Scientist: The target is region 4 of sigma-70, a bacterial transcription initiation factor.

Its sequence is: MSDNNYRKTEGILYNYIDIKTEIKNTEIDIQELKAEYEGVSGISYEERSTPTNKFNSSVENELLRKENLIKKLIREKDSKQRLINKIDNALEPLDEIERKIIEYRCIRGYGWTKVGVMLNMDGDYCGRIKRKVINKIAPNIWIKEKFID

The starting 67-residue minibinder is: NELEEKARRLRRKLRKLSPEERRRLRGRFYAKVFFVDDYLEEDGGEDAEEELREILELLEVFDDEDD

Predicted structure:
Amino acid sequence: MSDNNYRKTEGILYNYIDIKTEIKNTEIDIQELKAEYEGVSGISYEERSTPTNKFNSSVENELLRKENLIKKLIREKDSKQRLINKIDNALEPLDEIERKIIEYRCIRGYGWTKVGVMLNMDGDYCGRIKRKVINKIAPNIWIKEKFID
Amino acid sequence: NELEEKARRLRRKLRKLSPEERRRLRGRFYAKVFFVDDYLEEDGGEDAEEELREILELLEVFDDEDD
């Protein structure tokens, strides 16, 4: 199934805007959780000087849970940002027509008739360009393979 | 079991979607493969391996519906 990199690349392009939005929203969530974590940490610092296992264990569990959630969100955001960065880098060397075809067809989701009208080009020819572009950029995105080999 | 139930729900959803909506949803699963594979490289947890295996099996539902 590693030969399916065309479909993989096409698919992530269709979701490009949604992924970028998710990155922004996740960053907001991370900042809100960090503010909550610092508030809890401030309270727990003073109470950690108390020699009671019951109270210290409860506060430590809450701090650990919040820290793990923040780490998870950062990792998720960073992975999405890496994918977006790879897409952006792959699109950078494309000429103007190639970029517009990818933008209109894959990112905005327009049908081939509309793409052809907007570019004053034959829709079938635009489709051939899209196929060549996606095959050209796919190796820049899918260079790591684990299960799918 | 739980994976089989997820596959059944996905099949029902796909039957209601247009071909373009199916391609977009399939693309979302491919994006998840990228994200989980990225996690495996950094952390390598058994949860990430199981999640990747699950996503790959659910992707086969899309191939079945295209037949």

Where do they meet?

Colleague: Mainly the binder's second helix lies across a largely helical site, where charged side chains surround the target's Ile19, Leu83 and Trp142. All structures and binding effects here are computed predictions, not measurements.

Scientist: Is the binder's Phe34Tyr mutant predicted to outperform the start?

Colleague: No, they perform alike. Both rings rest against target Leu83 and Trp142. Tyrosine also reaches target Ile141 and hydrogen-bonds to Lys86, but binder Arg28 stops packing against target Asn15. The starting design stays.

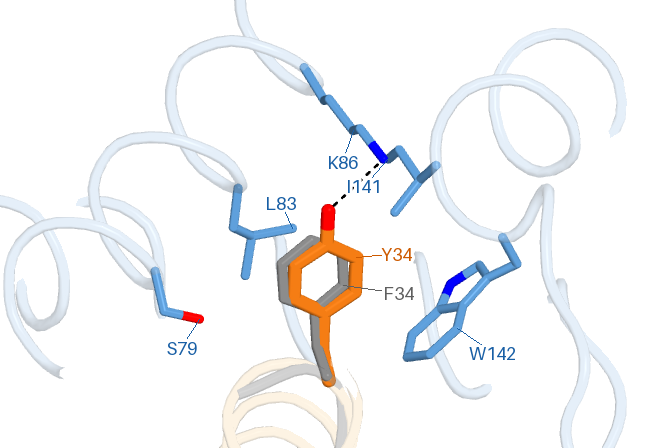
Phe34Tyr, with the old side chain gray, the new one orange, and target residues including Leu83, Lys86 and Trp142 blue. Only one of the repeated predictions is pictured each time, with dashes for its possible hydrogen bonds; the discussion ignores those that don't recur across predictions.

Scientist: Is Ala31Lys with Val33Tyr and Glu42Ile a stronger binder?

Colleague: No, it is predicted to be far weaker. The original residues had little or no target contact, and the mutant cannot be placed reliably. Lysine may be unwelcome beside the target's hydrophobic Ile12, Ile19 and Leu83, but its effect isn't isolated.

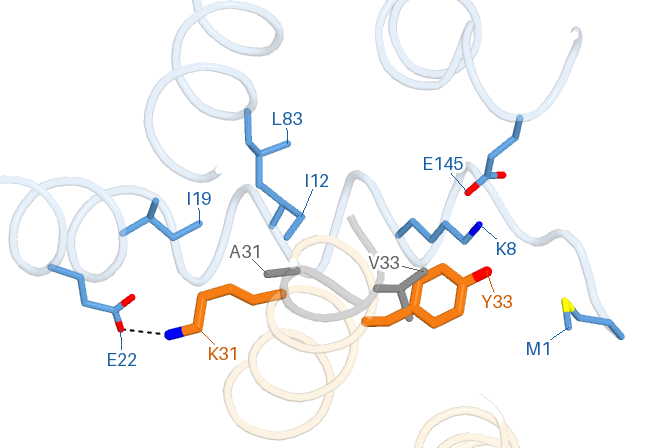
Ala31Lys and Val33Tyr, with target Lys8, Ile12, Ile19 and Leu83.

Scientist: Describe the predicted consequence of Tyr39Gln.

Colleague: None. Tyrosine lay against target Arg75 and Glu76, whereas glutamine makes no lasting contact, so that packing seems dispensable.

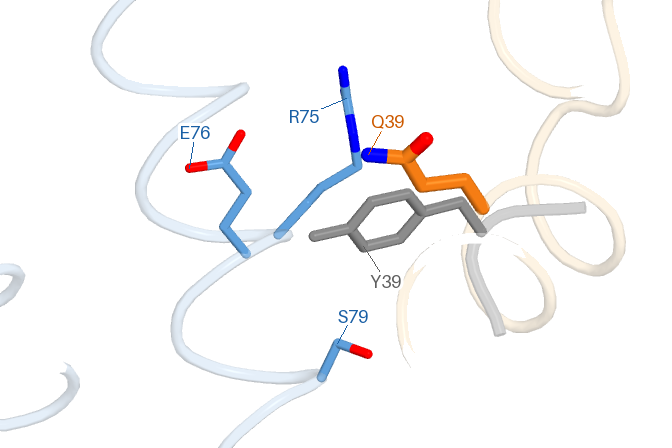
Tyr39Gln, with target Arg75, Glu76 and Ser79.

Scientist: I'm deciding whether to order Phe35Ile. Should it bind better or worse?

Colleague: Better, by prediction, and it becomes the best design so far. Phenylalanine touched target Ile19, Ser79, Lys80 and Leu83; isoleucine keeps only Lys80 and Leu83. A smaller hydrophobic side chain may let the helix settle more comfortably.

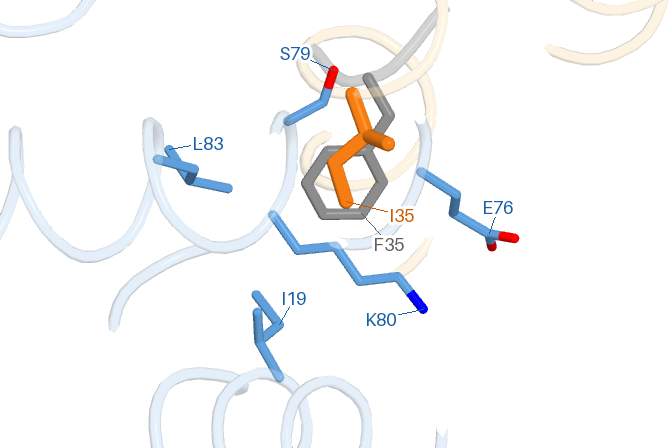
Phe35Ile, with target Ile19, Ser79, Lys80 and Leu83.

Scientist: Tell me what adding Gly27Tyr, Tyr30Glu and Phe34Ile does to affinity.

Colleague: Predicted affinity is about unchanged, so they aren't kept. The binder shifts, and Tyr27 meets target Arg7, Glu10, Gly11 and Tyr14, where glycine made little contact. Glu30 trades ring packing for a salt bridge to target Arg7, while position 34 leaves target Leu83 and Lys86 for Lys8 and Ile12. Gains and losses may cancel.

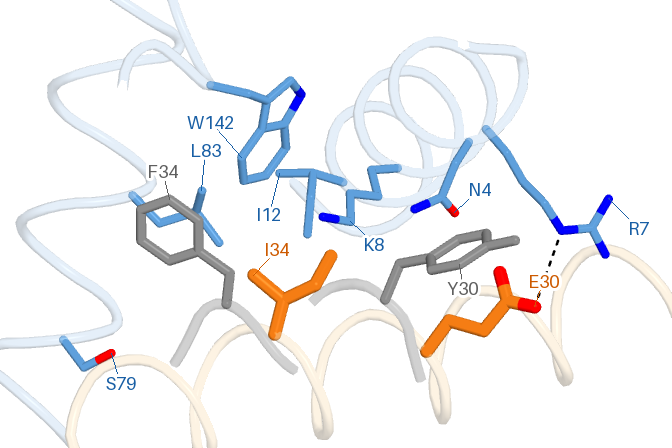
Phe34Ile and Tyr30Glu, with target Arg7, Lys8, Ile12 and Trp142.

Scientist: Does Arg24Trp with Val33Phe and Asp38Tyr outperform the best design so far?

Colleague: No, it is predicted to underperform badly, with no dependable bound arrangement. Arg24 had a backbone hydrogen bond with target Asn15, and Asp38 engaged target Ser79 and Arg82. Bulky rings may disrupt these polar patches, though the blame can't be divided.

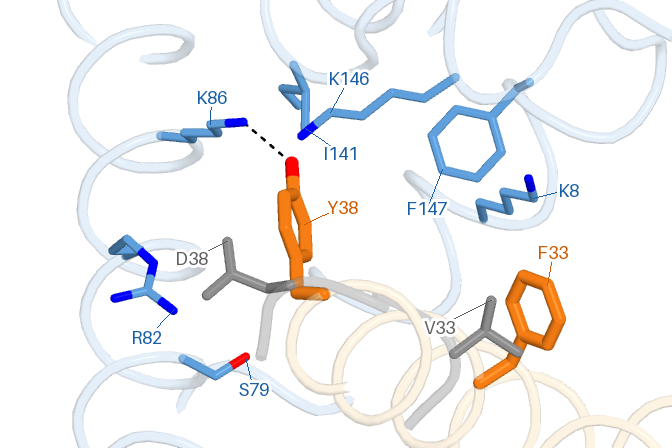
Asp38Tyr and Val33Phe, with target Ser79, Arg82 and Phe147.

Scientist: Is Arg28Glu with Tyr30Glu and Asp43Leu a stronger binder?

Colleague: No, modelled binding is much weaker. The salt bridges from Arg28 to target Glu22 and from Asp43 to target Arg75 vanish, and position 30 retains only target Lys8. Putting an acid near that Glu22 plausibly adds repulsion.

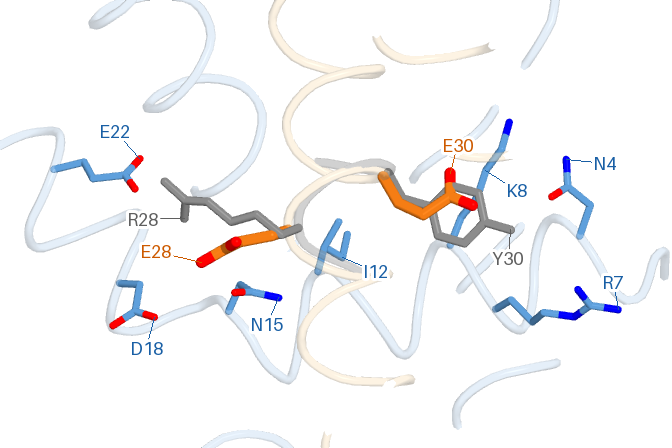
Tyr30Glu and Arg28Glu, with target Arg7, Lys8, Asn15 and Glu22.

Scientist: What is predicted for Arg24Lys, Phe34Tyr and Asp37Arg together?

Colleague: Improvement. All three join Ile35 in the best design so far. Lys24 adds a salt bridge to target Asp18, Tyr34 hydrogen-bonds to target Lys86, and the previously idle position 37 pairs with target Asp149. Phe34Tyr alone was neutral earlier, so the charge pairs may matter, but neither is isolated.

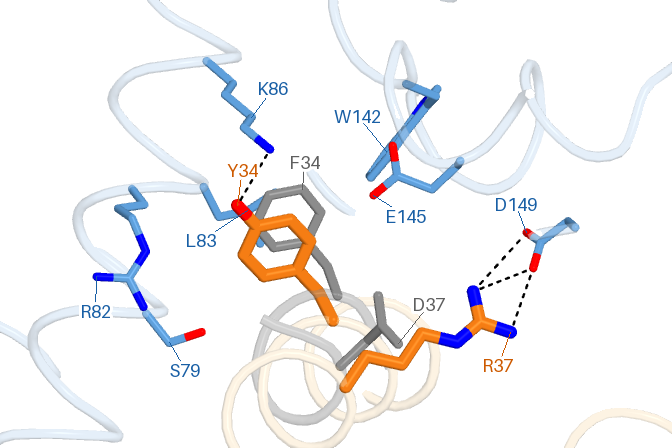
Phe34Tyr and Asp37Arg, with target Leu83, Lys86, Trp142 and Asp149.

Scientist: If I order Gly27Leu with Arg28Lys and Ile35Trp, should I expect better or worse binding?

Colleague: Expect far worse; no convincing complex emerges. Gly27 sat close to target Gly11, Arg28 paired with target Glu22, and Ile35 nestled against target Glu76, Ser79 and Lys80. Leucine and tryptophan may crowd this face.

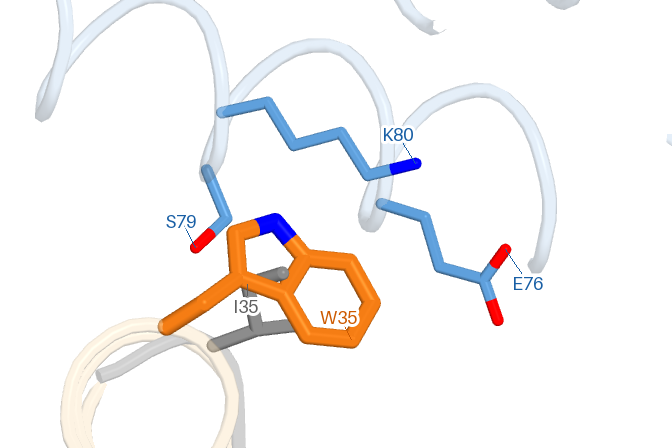
Ile35Trp, with target Glu76, Ser79 and Lys80.

Scientist: Tell me what Gly27Ser alone does to affinity.

Colleague: It sharply lowers predicted affinity and leaves the binder's placement uncertain. Glycine only grazed target Gly11, Ile12 and Asn15, yet this arrangement may have no room for even a small side chain. The earlier tyrosine was tolerated alongside other substitutions, with the binder shifted.

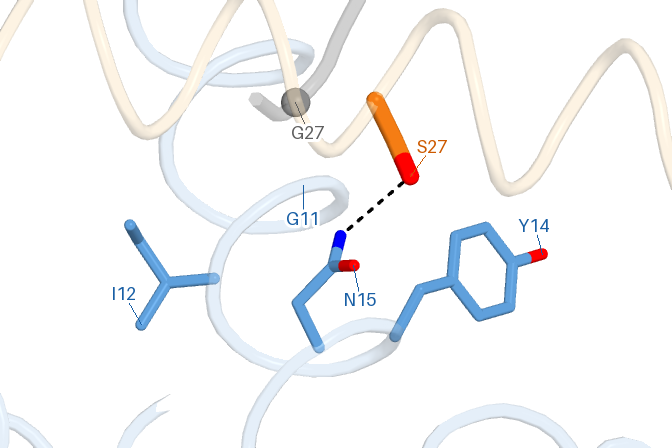
Gly27Ser, with target Gly11, Ile12, Tyr14 and Asn15.

Scientist: Does Arg26Lys with Tyr39Met and Asp43Asn outperform the best design so far?

Colleague: No, they are predicted to perform alike, so it isn't kept. Position 26 withdraws from target Arg7, losing both packing and a like-charge encounter. Position 39 moves from target Arg75 to Glu76, and Asn43 touches that arginine without the former salt bridge.

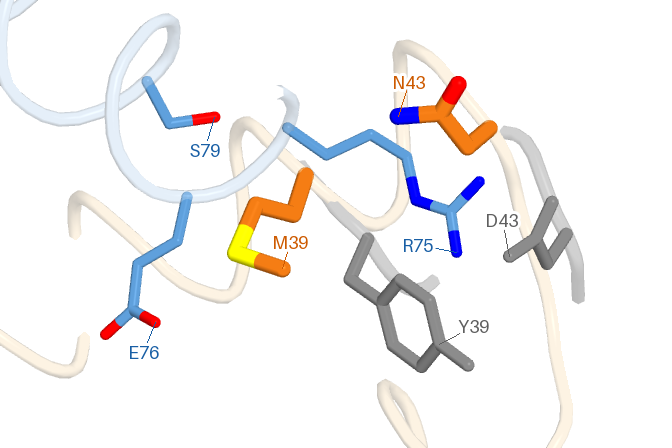
Tyr39Met and Asp43Asn, with target Arg75, Glu76 and Ser79.

Scientist: Is Gly27His a stronger binder?

Colleague: No, computed binding is far weaker, with no trustworthy docking. The ring probably cannot fit where glycine lets the helix approach target Gly11 and Asn15.

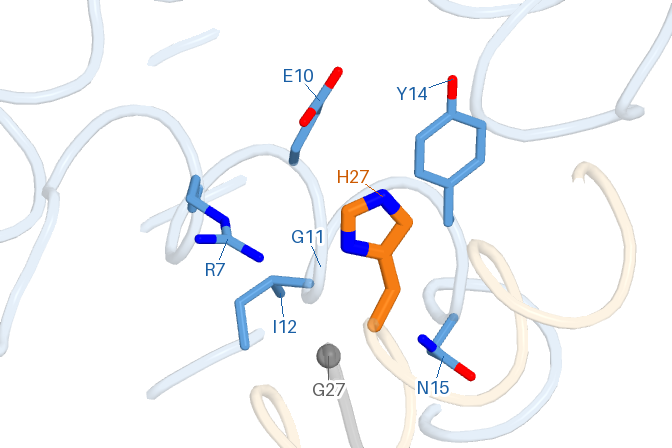
Gly27His, with target Glu10, Gly11, Tyr14 and Asn15.

Scientist: Give me a verdict on the predicted effect of Arg23Lys, Lys32Glu and Glu42Ser.

Colleague: None. Lys23 gains a salt bridge to target Glu10 but, like arginine, stays against Tyr14 and near the positive Arg105. Positions 32 and 42 make little or no contact either way. Nothing carries forward.

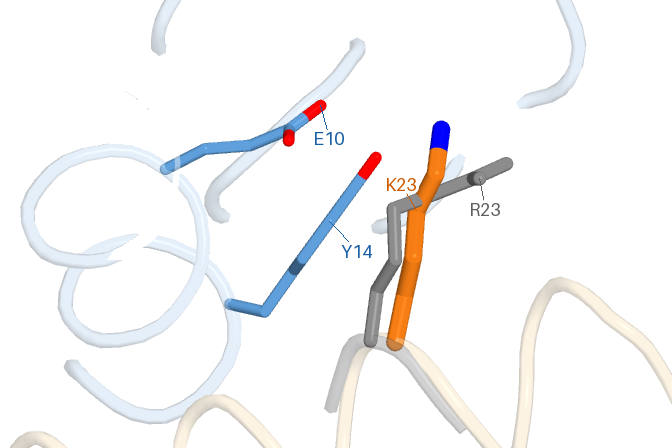
Arg23Lys, with target Glu10 and Tyr14.

Scientist: I'm considering ordering Lys24His with Arg28Trp and Tyr30Asp. Better or worse?

Colleague: Much worse; predicted binding drops steeply. Positions 24 and 28 lose their salt bridges to target Asp18 and Glu22, and the binder moves. Trp28 reaches target Ile12 and Ile19, and Asp30 pairs with target Arg7, apparently without making up the loss.

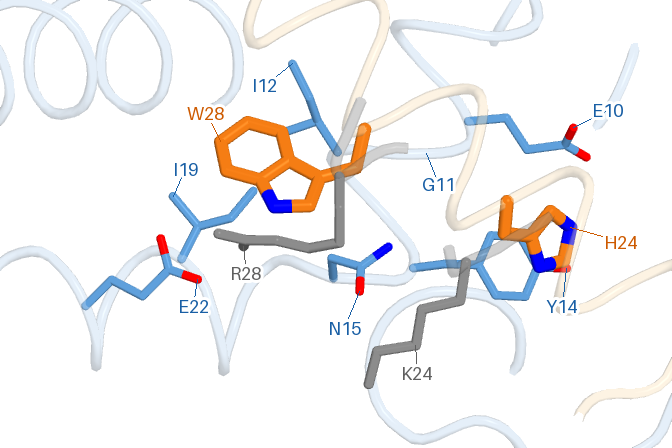
Arg28Trp and Lys24His, with target Tyr14, Asn15, Ile19 and Glu22.

Scientist: What do Arg28Lys, Glu41Lys and Asp43Asn do to affinity?

Colleague: They lower predicted affinity. Their respective salt bridges to target Glu22, Lys144 and Arg75 disappear, although Asn43 hydrogen-bonds to that arginine. Lys28 keeps the positive charge, but perhaps lacks arginine's reach.

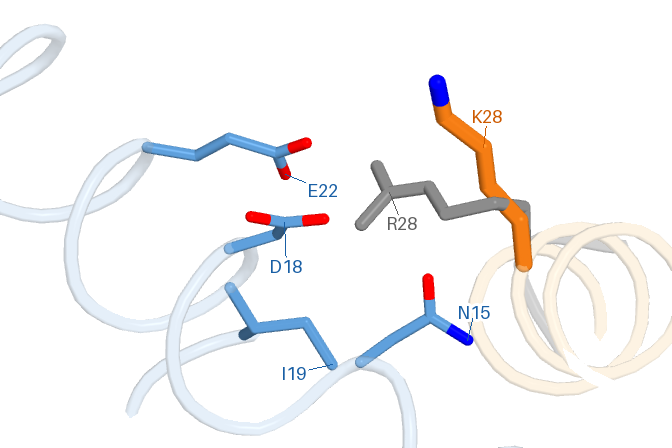
Arg28Lys, with target Asn15, Asp18 and Glu22.

Scientist: Does Glu20Met with Asp43Glu and Glu65Phe outperform the best design so far?

Colleague: Yes, it is predicted to, and all three carry forward. Met20 exchanges a salt bridge with target Arg105 for packing against Tyr14, whose ring suits a flexible nonpolar partner. Glu43 preserves the bridge to target Arg75, and loop position 65 still makes no lasting contact. The contacts don't establish which substitution helps.

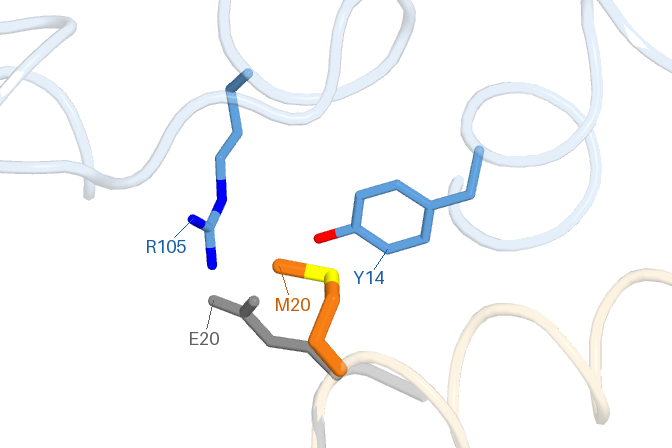
Glu20Met, with target Tyr14 and Arg105.

Scientist: Is Met20Arg with Lys24Arg and Asp67Thr a stronger binder?

Colleague: No, it is predicted to be far weaker. Position 20 leaves target Tyr14 for Gly109, near the like-charged Arg105. Arg24 still pairs with target Asp18, and position 67 loses only a glancing contact. Elsewhere, binder Arg37 and Asp63 lose their bridges to target Asp149 and Arg7. Repulsion and those losses may both contribute.

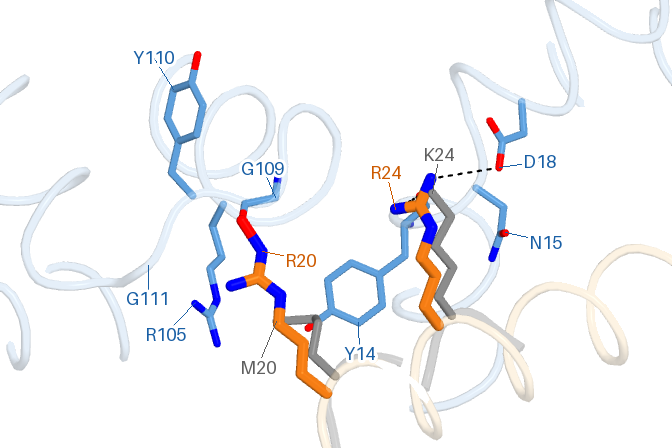
Lys24Arg and Met20Arg, with target Tyr14, Asp18, Arg105 and Gly109.

Scientist: What is the predicted consequence of Ala31Leu?

Colleague: None. Alanine only brushed the target, whereas leucine presses against its Ile12, Ile19 and Lys80. There seems to be room, but filling it brings no clear gain, so alanine stays.

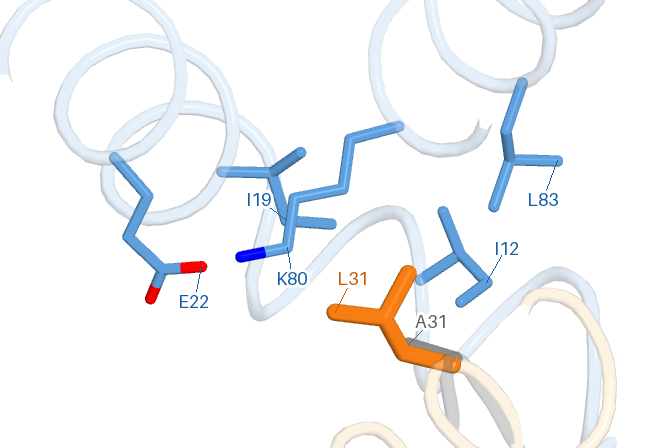
Ala31Leu, with target Ile12, Ile19 and Lys80.

Scientist: Before I order Asp38Asn, should it bind better or worse?

Colleague: Neither; predicted binding is about the same, and aspartate stays. Asparagine keeps the hydrogen bond and packing with target Ser79 but loses the salt bridge to Arg82, suggesting that this charge pair is dispensable.

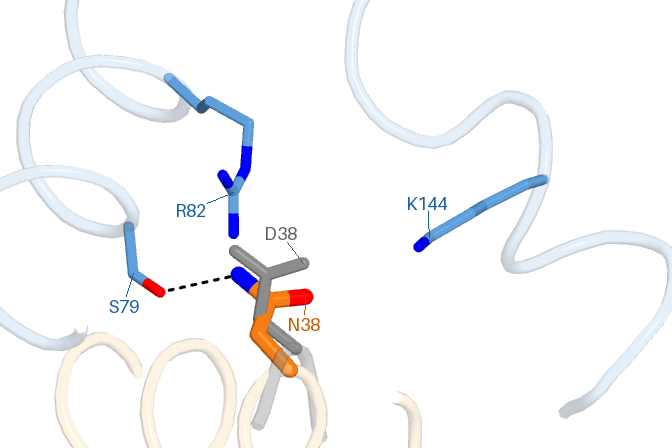
Asp38Asn, with target Ser79, Arg82 and Lys144.

Scientist: Which design is best overall?

Colleague: The one carrying Glu20Met, Arg24Lys, Phe34Tyr, Phe35Ile, Asp37Arg, Asp43Glu and Glu65Phe. It is predicted to bind far better than the start, with a confidently modelled interface.

Its sequence is: NELEEKARRLRRKLRKLSPMERRKLRGRFYAKVYIVRDYLEEEGGEDAEEELREILELLEVFDDFDD

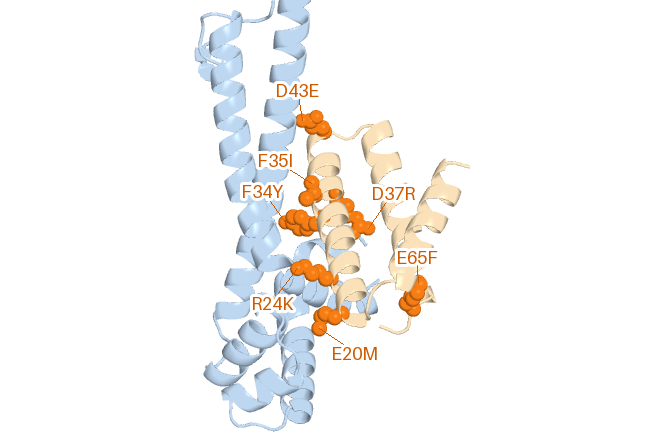
The whole final complex, with the target pale blue, the binder pale orange, and side chains differing from the start as orange spheres.

Scientist: So what does this target want from a binder?

Colleague: The predictions favor a closely seated helix with glycine at 27 and a compact hydrophobic residue at 35, where isoleucine beats phenylalanine. At 34, either phenylalanine or tyrosine suits target Leu83 and Trp142, while Met20 offers packing to target Tyr14.

Around these, they favor complementary charges: binder Lys24, Arg28 and Arg37 facing target Asp18, Glu22 and Asp149, and binder Glu41 and Glu43 facing target Lys144 and Arg75. Support for these pairs and Met20 comes from combined substitutions, so individual contributions remain uncertain. Binder positions 31, 38 and 39 are more forgiving, accepting leucine, asparagine and glutamine respectively.

The predictions argue against adding a side chain at 27 on its own and, less certainly, against lysine at 31, arginine at 20 or replacing Arg28, since every mutant with those changes fares worse.